The target was a DUF488 family protein from Roseimicrobium, possibly a single domain of it.

Target sequence: MIRTKSAAEKPSKQDGVRLYVTRFWPRGHGRDECDAWLPNLAPSEKLLRAFLSDKITWAAFSKEYKKEMTKGYGDEGEKNTHMRNSGQKHALKLLKLLAKGQTVTLICSCAPDEKHCHRHLLQALLED

Starting nanobody binder, numbered sequentially along the chain: EVQLVESGGGLVQAGGSLRLSCVASGINLGDYRTAWYRQPPGNERDWVATIGNNYIPYADSVKGRFTVSRDNAKNTLYLQMNSLEPEDTATYYCWDYLHAIWGQGTLVTVSS

Co-folded model of the target and the binder:
């Protein structure tokens, strides 16, 4: 099962495996608050800056984030000149397998009730 | 080095007002979104408000009472808090979305 949380929310035993999917480590949080930090599943810095400066819409951000996570997915031997983060397709495959056996919680820095956050897009990609 | 320093916290009577400041260095607050969060004693950090270029949402619990603003010339984010209630007692933090950094916080105590 895949769950999402904000780093501002309190850890719970129901979280299972806790994964920070932030581009940068959120200061003020200890590394013991998660089982792993996977910055390659965060949006690229360029994409983050464009969205956070209101230069692109959520729809445009969502489309580009999904490309960053899945471009070249399953296309072995095809060159991917637009890949910004390496290993994303392999990480997605591993997390899908992990989530079959236990709960995996994806944690980002956004507000707990923020709907426009990549943690929800990543959850949808992993549940697809 | 990115730094956020909150100030303006203190003890205030219920129904009172308080203005918090967050001074930034190493970033320009006018370039992208920043926010206020608060952490009540013994509880999780709760989102209060976000300020971007064309986007200033508030949490339902503070709408109509709190106003966020910024002064780009002073590189300072403000939180004007009116009609304070004991439930507003918390340490208040400003937050930089891009670098994922918090300030050290400023304590607000609202007495009945």
């Amino acid at each position: 099962m895949i769950r999402t949380k904000s780093a501002a929310e309190k850890p719970s035993k129901q979280d299972g495996v806790r994964l920070y999917v932030t581009r940068f480590w959120p200061r003020g949080h200890g590394r013991d608050e998660c089982d792993a930090w996977l910055p390659n599943l965060a949006p690229s810095e360029k994409l983050l800056r464009a969205f956070l400066s209101d230069k692109i819409t959520w729809a445009a951000f969502s489309k580009e984030y999904k490309k960053e996570m899945t471009k070249g997915y399953g296309d072995e031997g095809e060159k991917n000149t637009h890949m910004r983060n390496s290993g994303q397709k392999h990480a997605l495959k591993l997390l899908k397998l992990l989530a079959k056996g236990q709960t995996v919680t994806l944690i980002c820095s956004c507000a707990p009730d923020e709907k426009h956050c990549h943690r929800h897009l990543l959850q949808a990609l992993l549940e697809d | 080095e990115v730094q956020l320093v909150e100030s303006g916290g203190g003890l205030v009577q219920a129904g009172g007002s308080l203005r918090l400041s967050c001074v930034a260095s190493g970033i320009n607050l006018g370039d992208y979104r920043t926010a206020w969060y608060r952490q009540p004693p013994g509880n999780e950090r709760d989102w209060v408000a976000t300020i971007g270029n064309n986007y200033i949402p508030y949490a339902d619990s503070v709408k109509g009472r709190f106003t966020v603003s910024r002064d780009n010339a002073k590189n300072t984010l403000y939180l004007q808090m009116n009609s304070l209630e004991p439930e507003d007692t918390a340490t208040y933090y400003c937050w930089d979305y891009l670098h994922a950094i918090w300030g050290q916080g400023t304590l607000v105590t609202v007495s009945s």

All structures and changes in binding described here were computed, and none was checked by experiment.

## Step 1: R33Y

The mutation R33Y, in CDR1 of the binder, was expected to hurt binding. In the parent sequence, Arg33 lay against the target's helical residues Phe51 and Leu52, shared a main-chain hydrogen bond with Leu52, and formed a salt bridge with Asp54 in the adjoining loop. The variant could not be placed reliably on the target. Tyrosine has no positive charge, so loss of the salt bridge was a plausible cause, and the mutation was discarded.

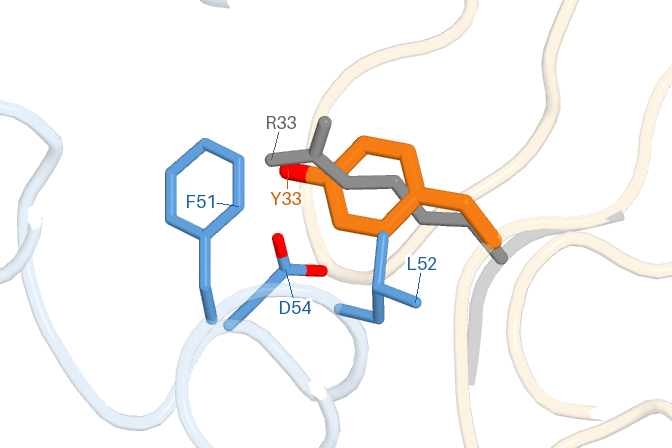
R33Y overlaid on the parent's pose near target Phe51, Leu52 and Asp54, with the old side chain in gray, the new one in orange and target residues in blue. Here and below, any dashes link polar atoms that lie close in one sampled model; a bond that most other predictions lack is treated as absent in the text.

## Step 2: W95Q

In CDR3, W95Q was also expected to hurt. The binder's Trp95 had rested against Ser109 in a target loop, whereas the glutamine variant yielded no dependable model of the complex. A smaller, polar amide may have been a poor substitute for the largely nonpolar indole. Tryptophan was retained.

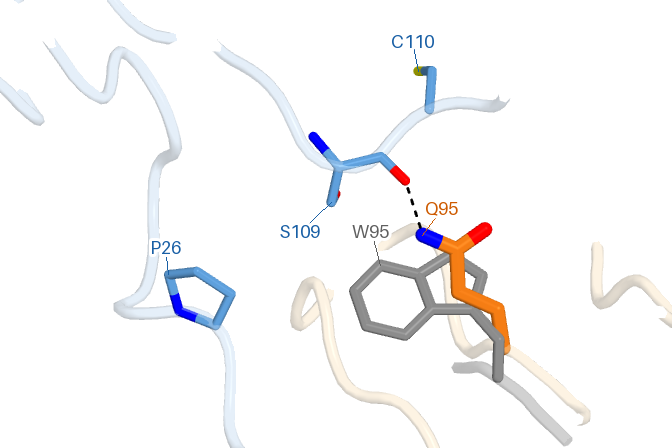
W95Q beside target Pro26, Ser109 and Cys110.

## Step 3: L98D

Another CDR3 mutation, L98D, was expected to hurt binding. The binder's Leu98 had nestled against Leu48, Arg49 and Leu52 of the target helix. The variant's position was uncertain, but a carboxylate beside two leucines would probably pay a penalty for shedding water, which the nearby arginine might not repay. The parent sequence stood.

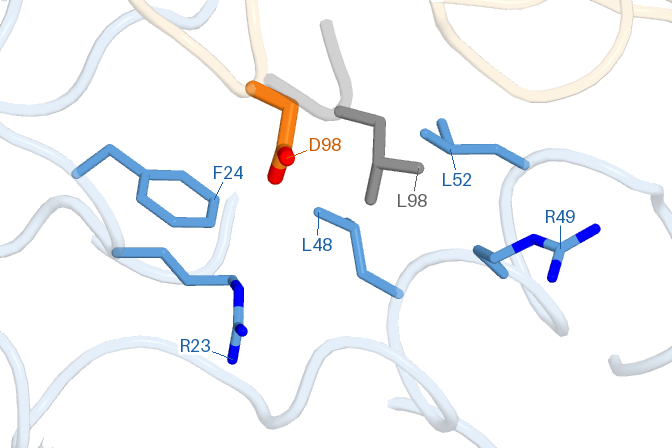
L98D with target Arg23, Phe24, Leu48, Arg49 and Leu52.

## Step 4: R33K and L98F

Together, R33K and L98F were expected to hurt, and neither was kept. Lysine preserved the charge with which the binder's Arg33 had met target Asp54, though not its guanidinium group. Phenylalanine preserved the hydrophobicity of the binder's Leu98 but brought a larger, rigid ring. No trustworthy pose emerged, and the loss could not be assigned to either mutation.

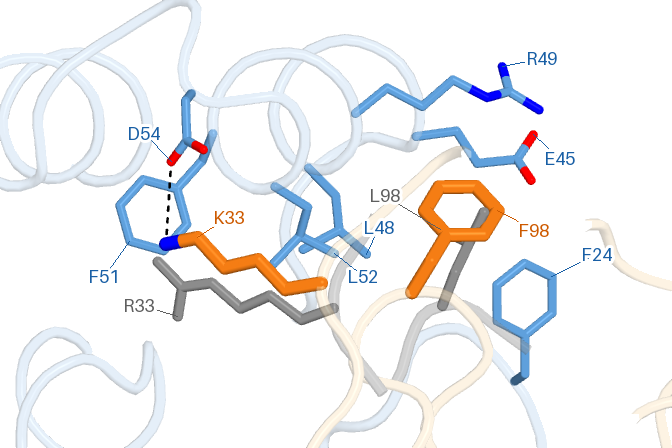
R33K and L98F among target Phe24, Leu48, Arg49, Phe51, Leu52 and Asp54.

## Step 5: Y32I

Y32I, in CDR1, was expected neither to help nor to hurt appreciably. The binder's Tyr32 had covered target Leu52 and Ser53, while isoleucine only grazed Arg49 and Leu52. Elsewhere, the binder's His99 gained contact with target Phe24, and its Arg33 lost contact with target Phe51. These changes may have roughly balanced, suggesting that an aromatic ring was not essential here. Without a gain, the parent sequence was retained.

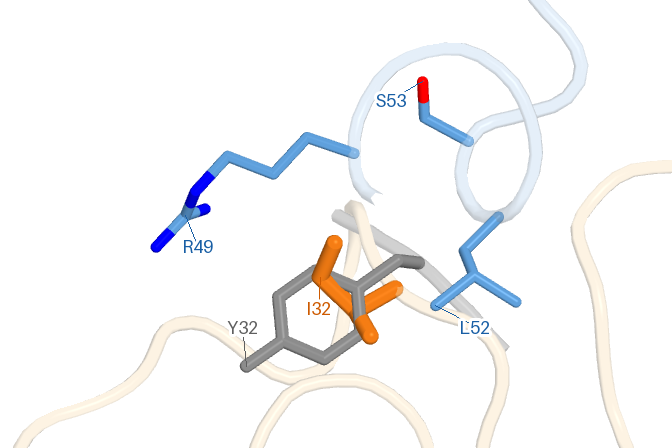
Y32I next to target Arg49, Leu52 and Ser53.

## Step 6: L98V

L98V was expected to hurt binding and was rejected. Valine is hydrophobic, but it is shorter than leucine and branches closer to the backbone. It may therefore have failed to reach target Leu48, Arg49 and Leu52, although the variant's placement was too uncertain to show this. Taken with the aspartate result, this suggested that both shape and hydrophobicity mattered at binder position 98.

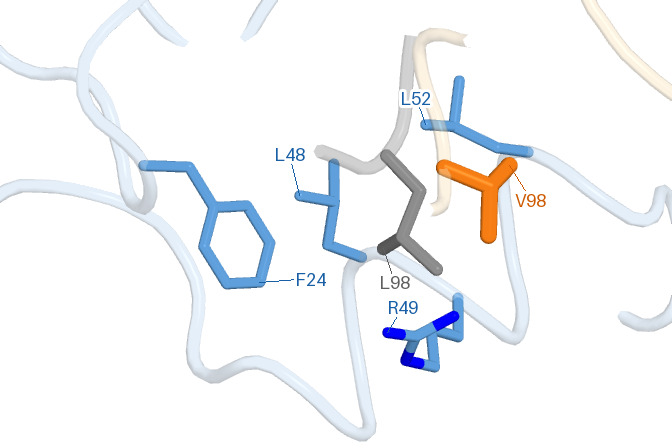
L98V near target Phe24, Leu48, Arg49 and Leu52.

## Step 7: W95L

With W95L, predicted binding remained about the same. No reliable pose showed whether leucine preserved the contact between the binder's Trp95 and target Ser109. Since glutamine had been unfavorable, nonpolar character may have mattered more here than the ring itself, though this inference was tentative. The mutation was not adopted.

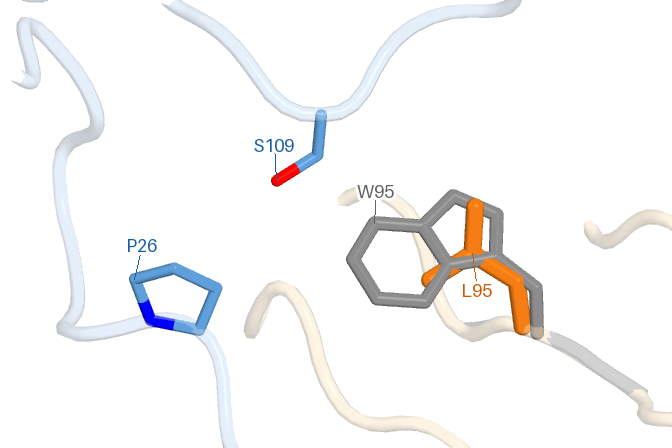
W95L alongside target Pro26 and Ser109.

## Step 8: Y97H

The CDR3 mutation Y97H was expected to hurt. The binder's Tyr97 had leaned against target Leu52, and the histidine variant could not be positioned with confidence. The shorter, more polar imidazole may have offered that leucine too little nonpolar surface. The parent sequence was again unchanged.

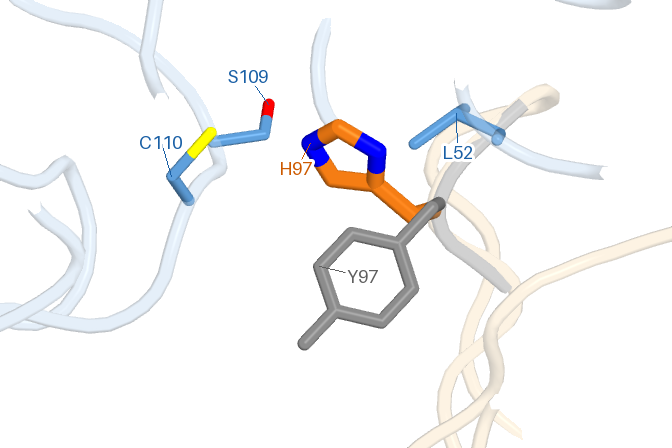
Y97H with target Leu52, Ser109 and Cys110.

## Step 9: Y32K

Y32K was expected to hurt binding and was set aside. It replaced the binder's ring over target Leu52 and Ser53 with a flexible, charged chain, and the resulting complex was poorly defined. Given that isoleucine had been tolerated, the added polarity was a possible cause, as was repulsion from the target's nearby Arg49.

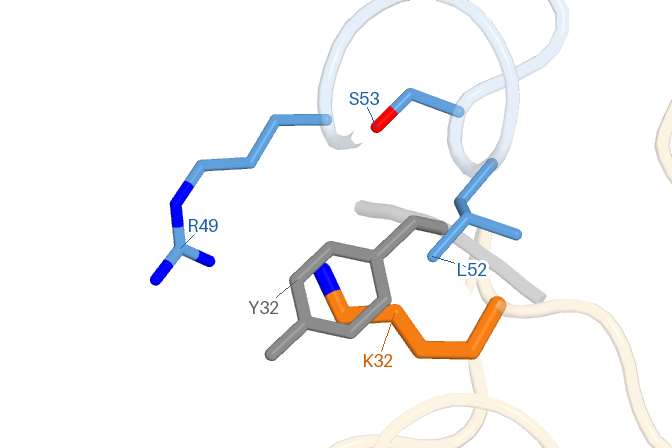
Y32K beside target Arg49, Leu52 and Ser53.

## Step 10: Y97K and I101V

The CDR3 pair Y97K and I101V was expected to help, and this variant became the parent sequence. The binder's Lys97 kept the contact with target Leu52, added one with Cys110, and hydrogen-bonded to the backbone of His116. Lysine's long aliphatic stem and terminal amine may have suited a site with both nonpolar and polar parts. The binder's Val101 only brushed target Arg27, against which isoleucine had rested.

The binder also shifted on the target. Its Arg33 gained a hydrogen bond to the backbone of target Phe51. In the framework, Tyr37 exchanged a hydrogen bond to the target's Ala111 backbone for one to Glu114, Glu44 moved from target Lys10 to Pro112, and Trp47 lost contact with target Ala111. Neither mutation could be credited alone for the predicted gain.

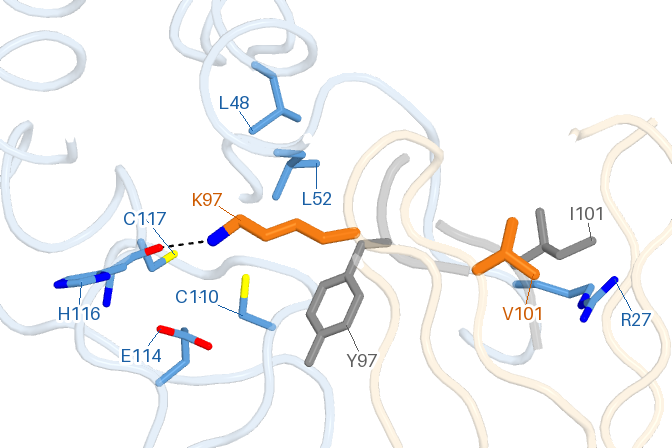
Y97K and I101V with target Arg27, Leu48, Leu52, Cys110, Glu114 and His116.

## Step 11: Y32N

On the new parent sequence, Y32N was expected to hurt severely. The binder's Tyr32 had still covered target Leu52 and Ser53, while the asparagine variant had no well-supported placement. With isoleucine tolerated and both lysine and asparagine unfavorable, the position appeared to need a substantial, mostly nonpolar side chain. Tyrosine stayed.

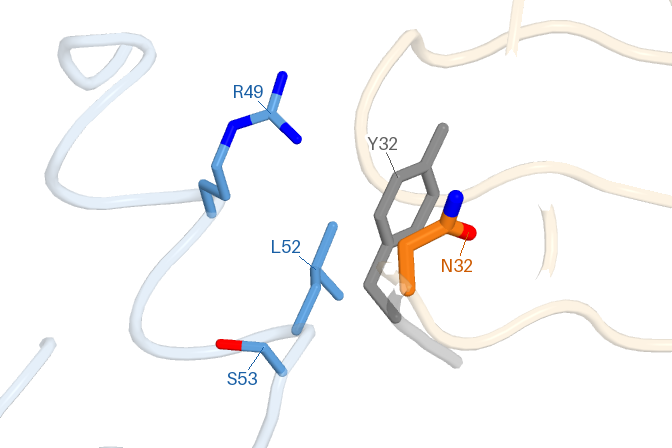
Y32N overlaid on the parent's pose near target Arg49, Leu52 and Ser53.

## Step 12: L98F and A100H

Combining L98F with A100H in CDR3 was expected to hurt greatly, and both were dropped. In the parent sequence, the binder's Leu98 contacted target Leu48, Arg49 and Leu52 and hydrogen-bonded through its backbone to Arg23. The binder's Ala100 made only slight contact with target Ser109. Two added rings may have crowded the interface, but no credible pose was available to show it. Phenylalanine had now appeared in two unfavorable pairs without being tested alone.

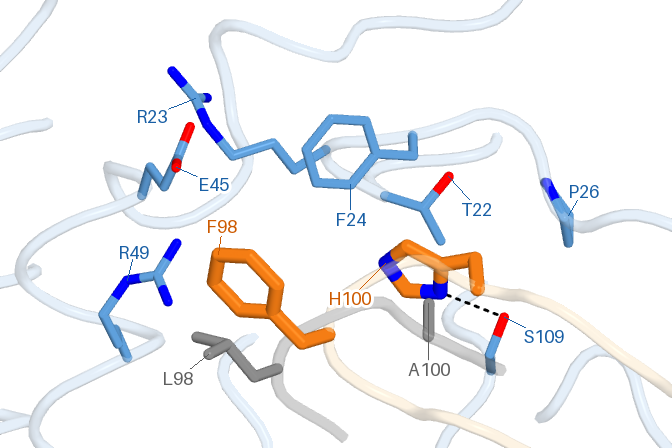
L98F and A100H near target Thr22, Arg23, Phe24, Arg49 and Ser109.

## Step 13: D31E

D31E, in CDR1, was expected to help and was carried forward. The binder's Asp31 had scarcely reached target Ser53, whereas Glu31 formed a salt bridge with Arg49 on the same helix. Because the charge was unchanged, the benefit probably came from the extra methylene group, which brought the carboxylate within range of the arginine.

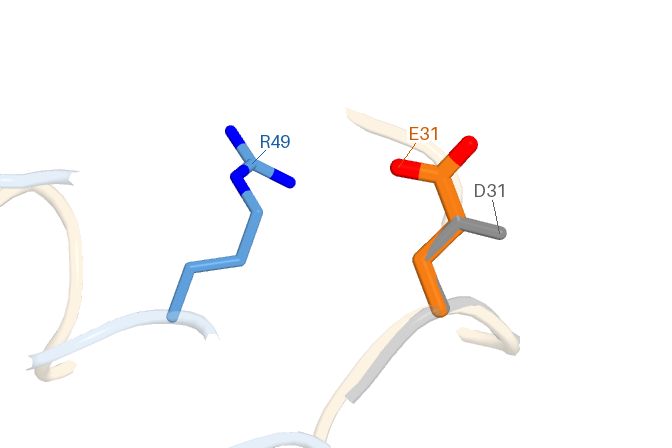
D31E and target Arg49.

## Step 14: A100E

The mutation A100E was expected to help greatly, and it entered the parent sequence. Where the binder's alanine had merely skimmed target Ser109, Glu100 fitted against Thr22, Arg23 and Ser109 and hydrogen-bonded to the backbone of Arg23 and Phe24. Exposed backbone amides in a loop are good partners for a carboxylate, and the flexible side chain apparently filled space that alanine had left unused. Histidine, tested only alongside L98F, would have lacked this negative charge.

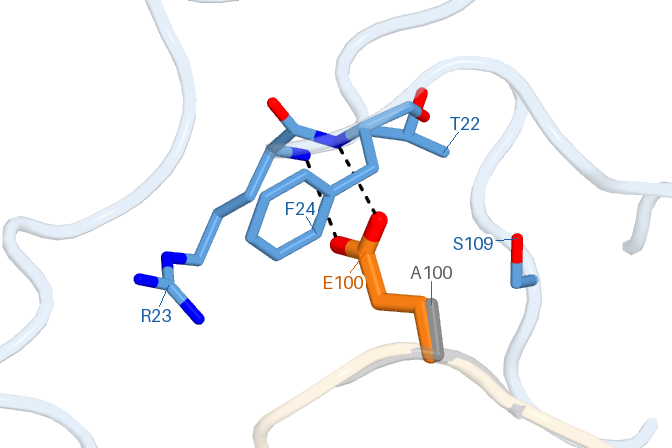
A100E with target Thr22, Arg23, Phe24 and Ser109.

## Step 15: R33D and K97W

Introduced together, R33D and K97W were expected to hurt binding badly. Aspartate reversed the charge with which the binder's Arg33 had paired with target Asp54. Tryptophan put a bulky ring where the binder's Lys97 now lay among target Leu48, Leu52 and Cys110. Repulsion and crowding were both plausible, but the variant could not be placed reliably and the effects could not be separated. Neither mutation was kept.

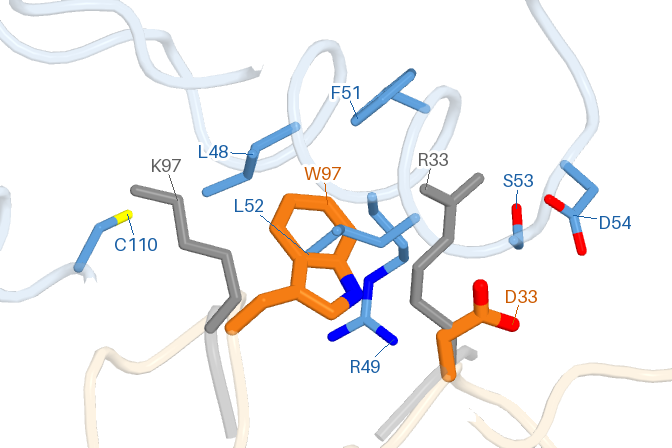
R33D and K97W overlaid on the parent's pose near target Leu48, Phe51, Leu52, Asp54 and Cys110.

## Step 16: R33Y

Repeated on the current parent sequence, R33Y was expected to hurt substantially and was rejected. This time the contacts could be compared. Of the interactions that the binder's arginine had made with target Phe51, Leu52 and Asp54, tyrosine retained only nonpolar contact with Leu52. The binder's Tyr32 gained packing and a hydrogen bond with target Arg49, but its Glu44 and Val101 lost contact with target Pro112 and Arg27, respectively. Arginine thus appeared valuable for combining packing, hydrogen bonding and charge pairing in a single residue.

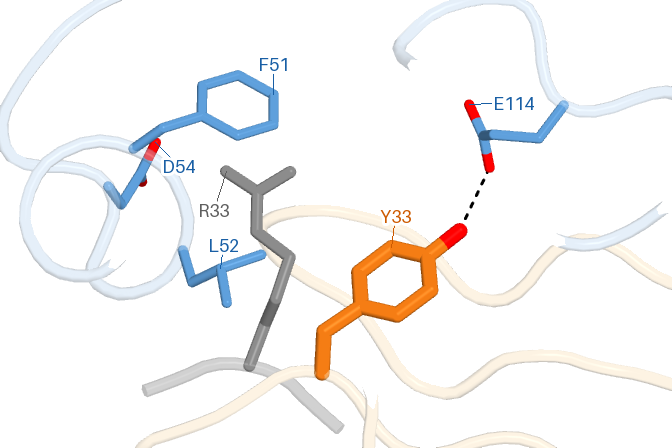
R33Y beside target Phe51, Leu52, Asp54 and Glu114.

## The final design and the target's preferences

The best design overall carried D31E, Y97K, A100E and I101V. Its interface was modelled with confidence, and it was predicted to bind far better than the starting nanobody.

Final sequence: EVQLVESGGGLVQAGGSLRLSCVASGINLGEYRTAWYRQPPGNERDWVATIGNNYIPYADSVKGRFTVSRDNAKNTLYLQMNSLEPEDTATYYCWDKLHEVWGQGTLVTVSS

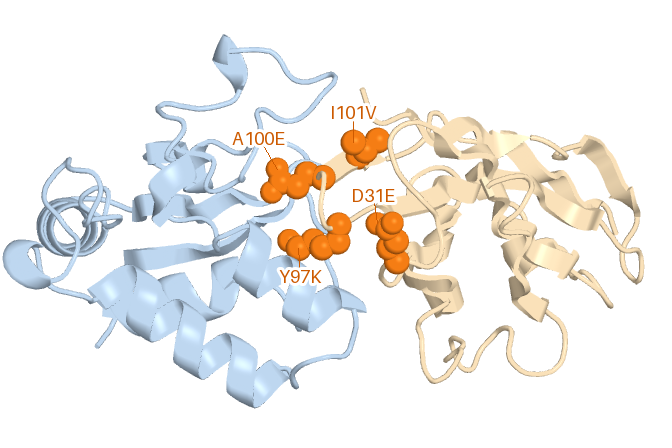
The final complex, with the target in pale blue, the binder in pale orange and side chains that differ from the start as orange spheres.

The predictions favored a binder that covered the target helix around Leu48 and Leu52 with nonpolar surface. Leucine was preferred at binder position 98, and tyrosine served at 32, where isoleucine was tolerated. Charged partners flanked this patch, with the binder's Glu31 meeting target Arg49 and its Arg33 meeting Asp54.

Toward the target's loops, the predictions favored glutamate at binder position 100, hydrogen-bonded to the backbone of target Arg23 and Phe24. Binder position 95, beside target Ser109, appeared to suit a large nonpolar residue. Lysine at 97 spanned the target's helix and Cys110, although its benefit was seen only together with valine at 101.

On the binder, the predictions argued against replacing Arg33, shortening or charging Leu98, and placing lysine or asparagine at 32, glutamine at 95 or histidine at 97. Larger rings at 97, 98 and 100 appeared only in unfavorable pairs, so the case against them was less certain.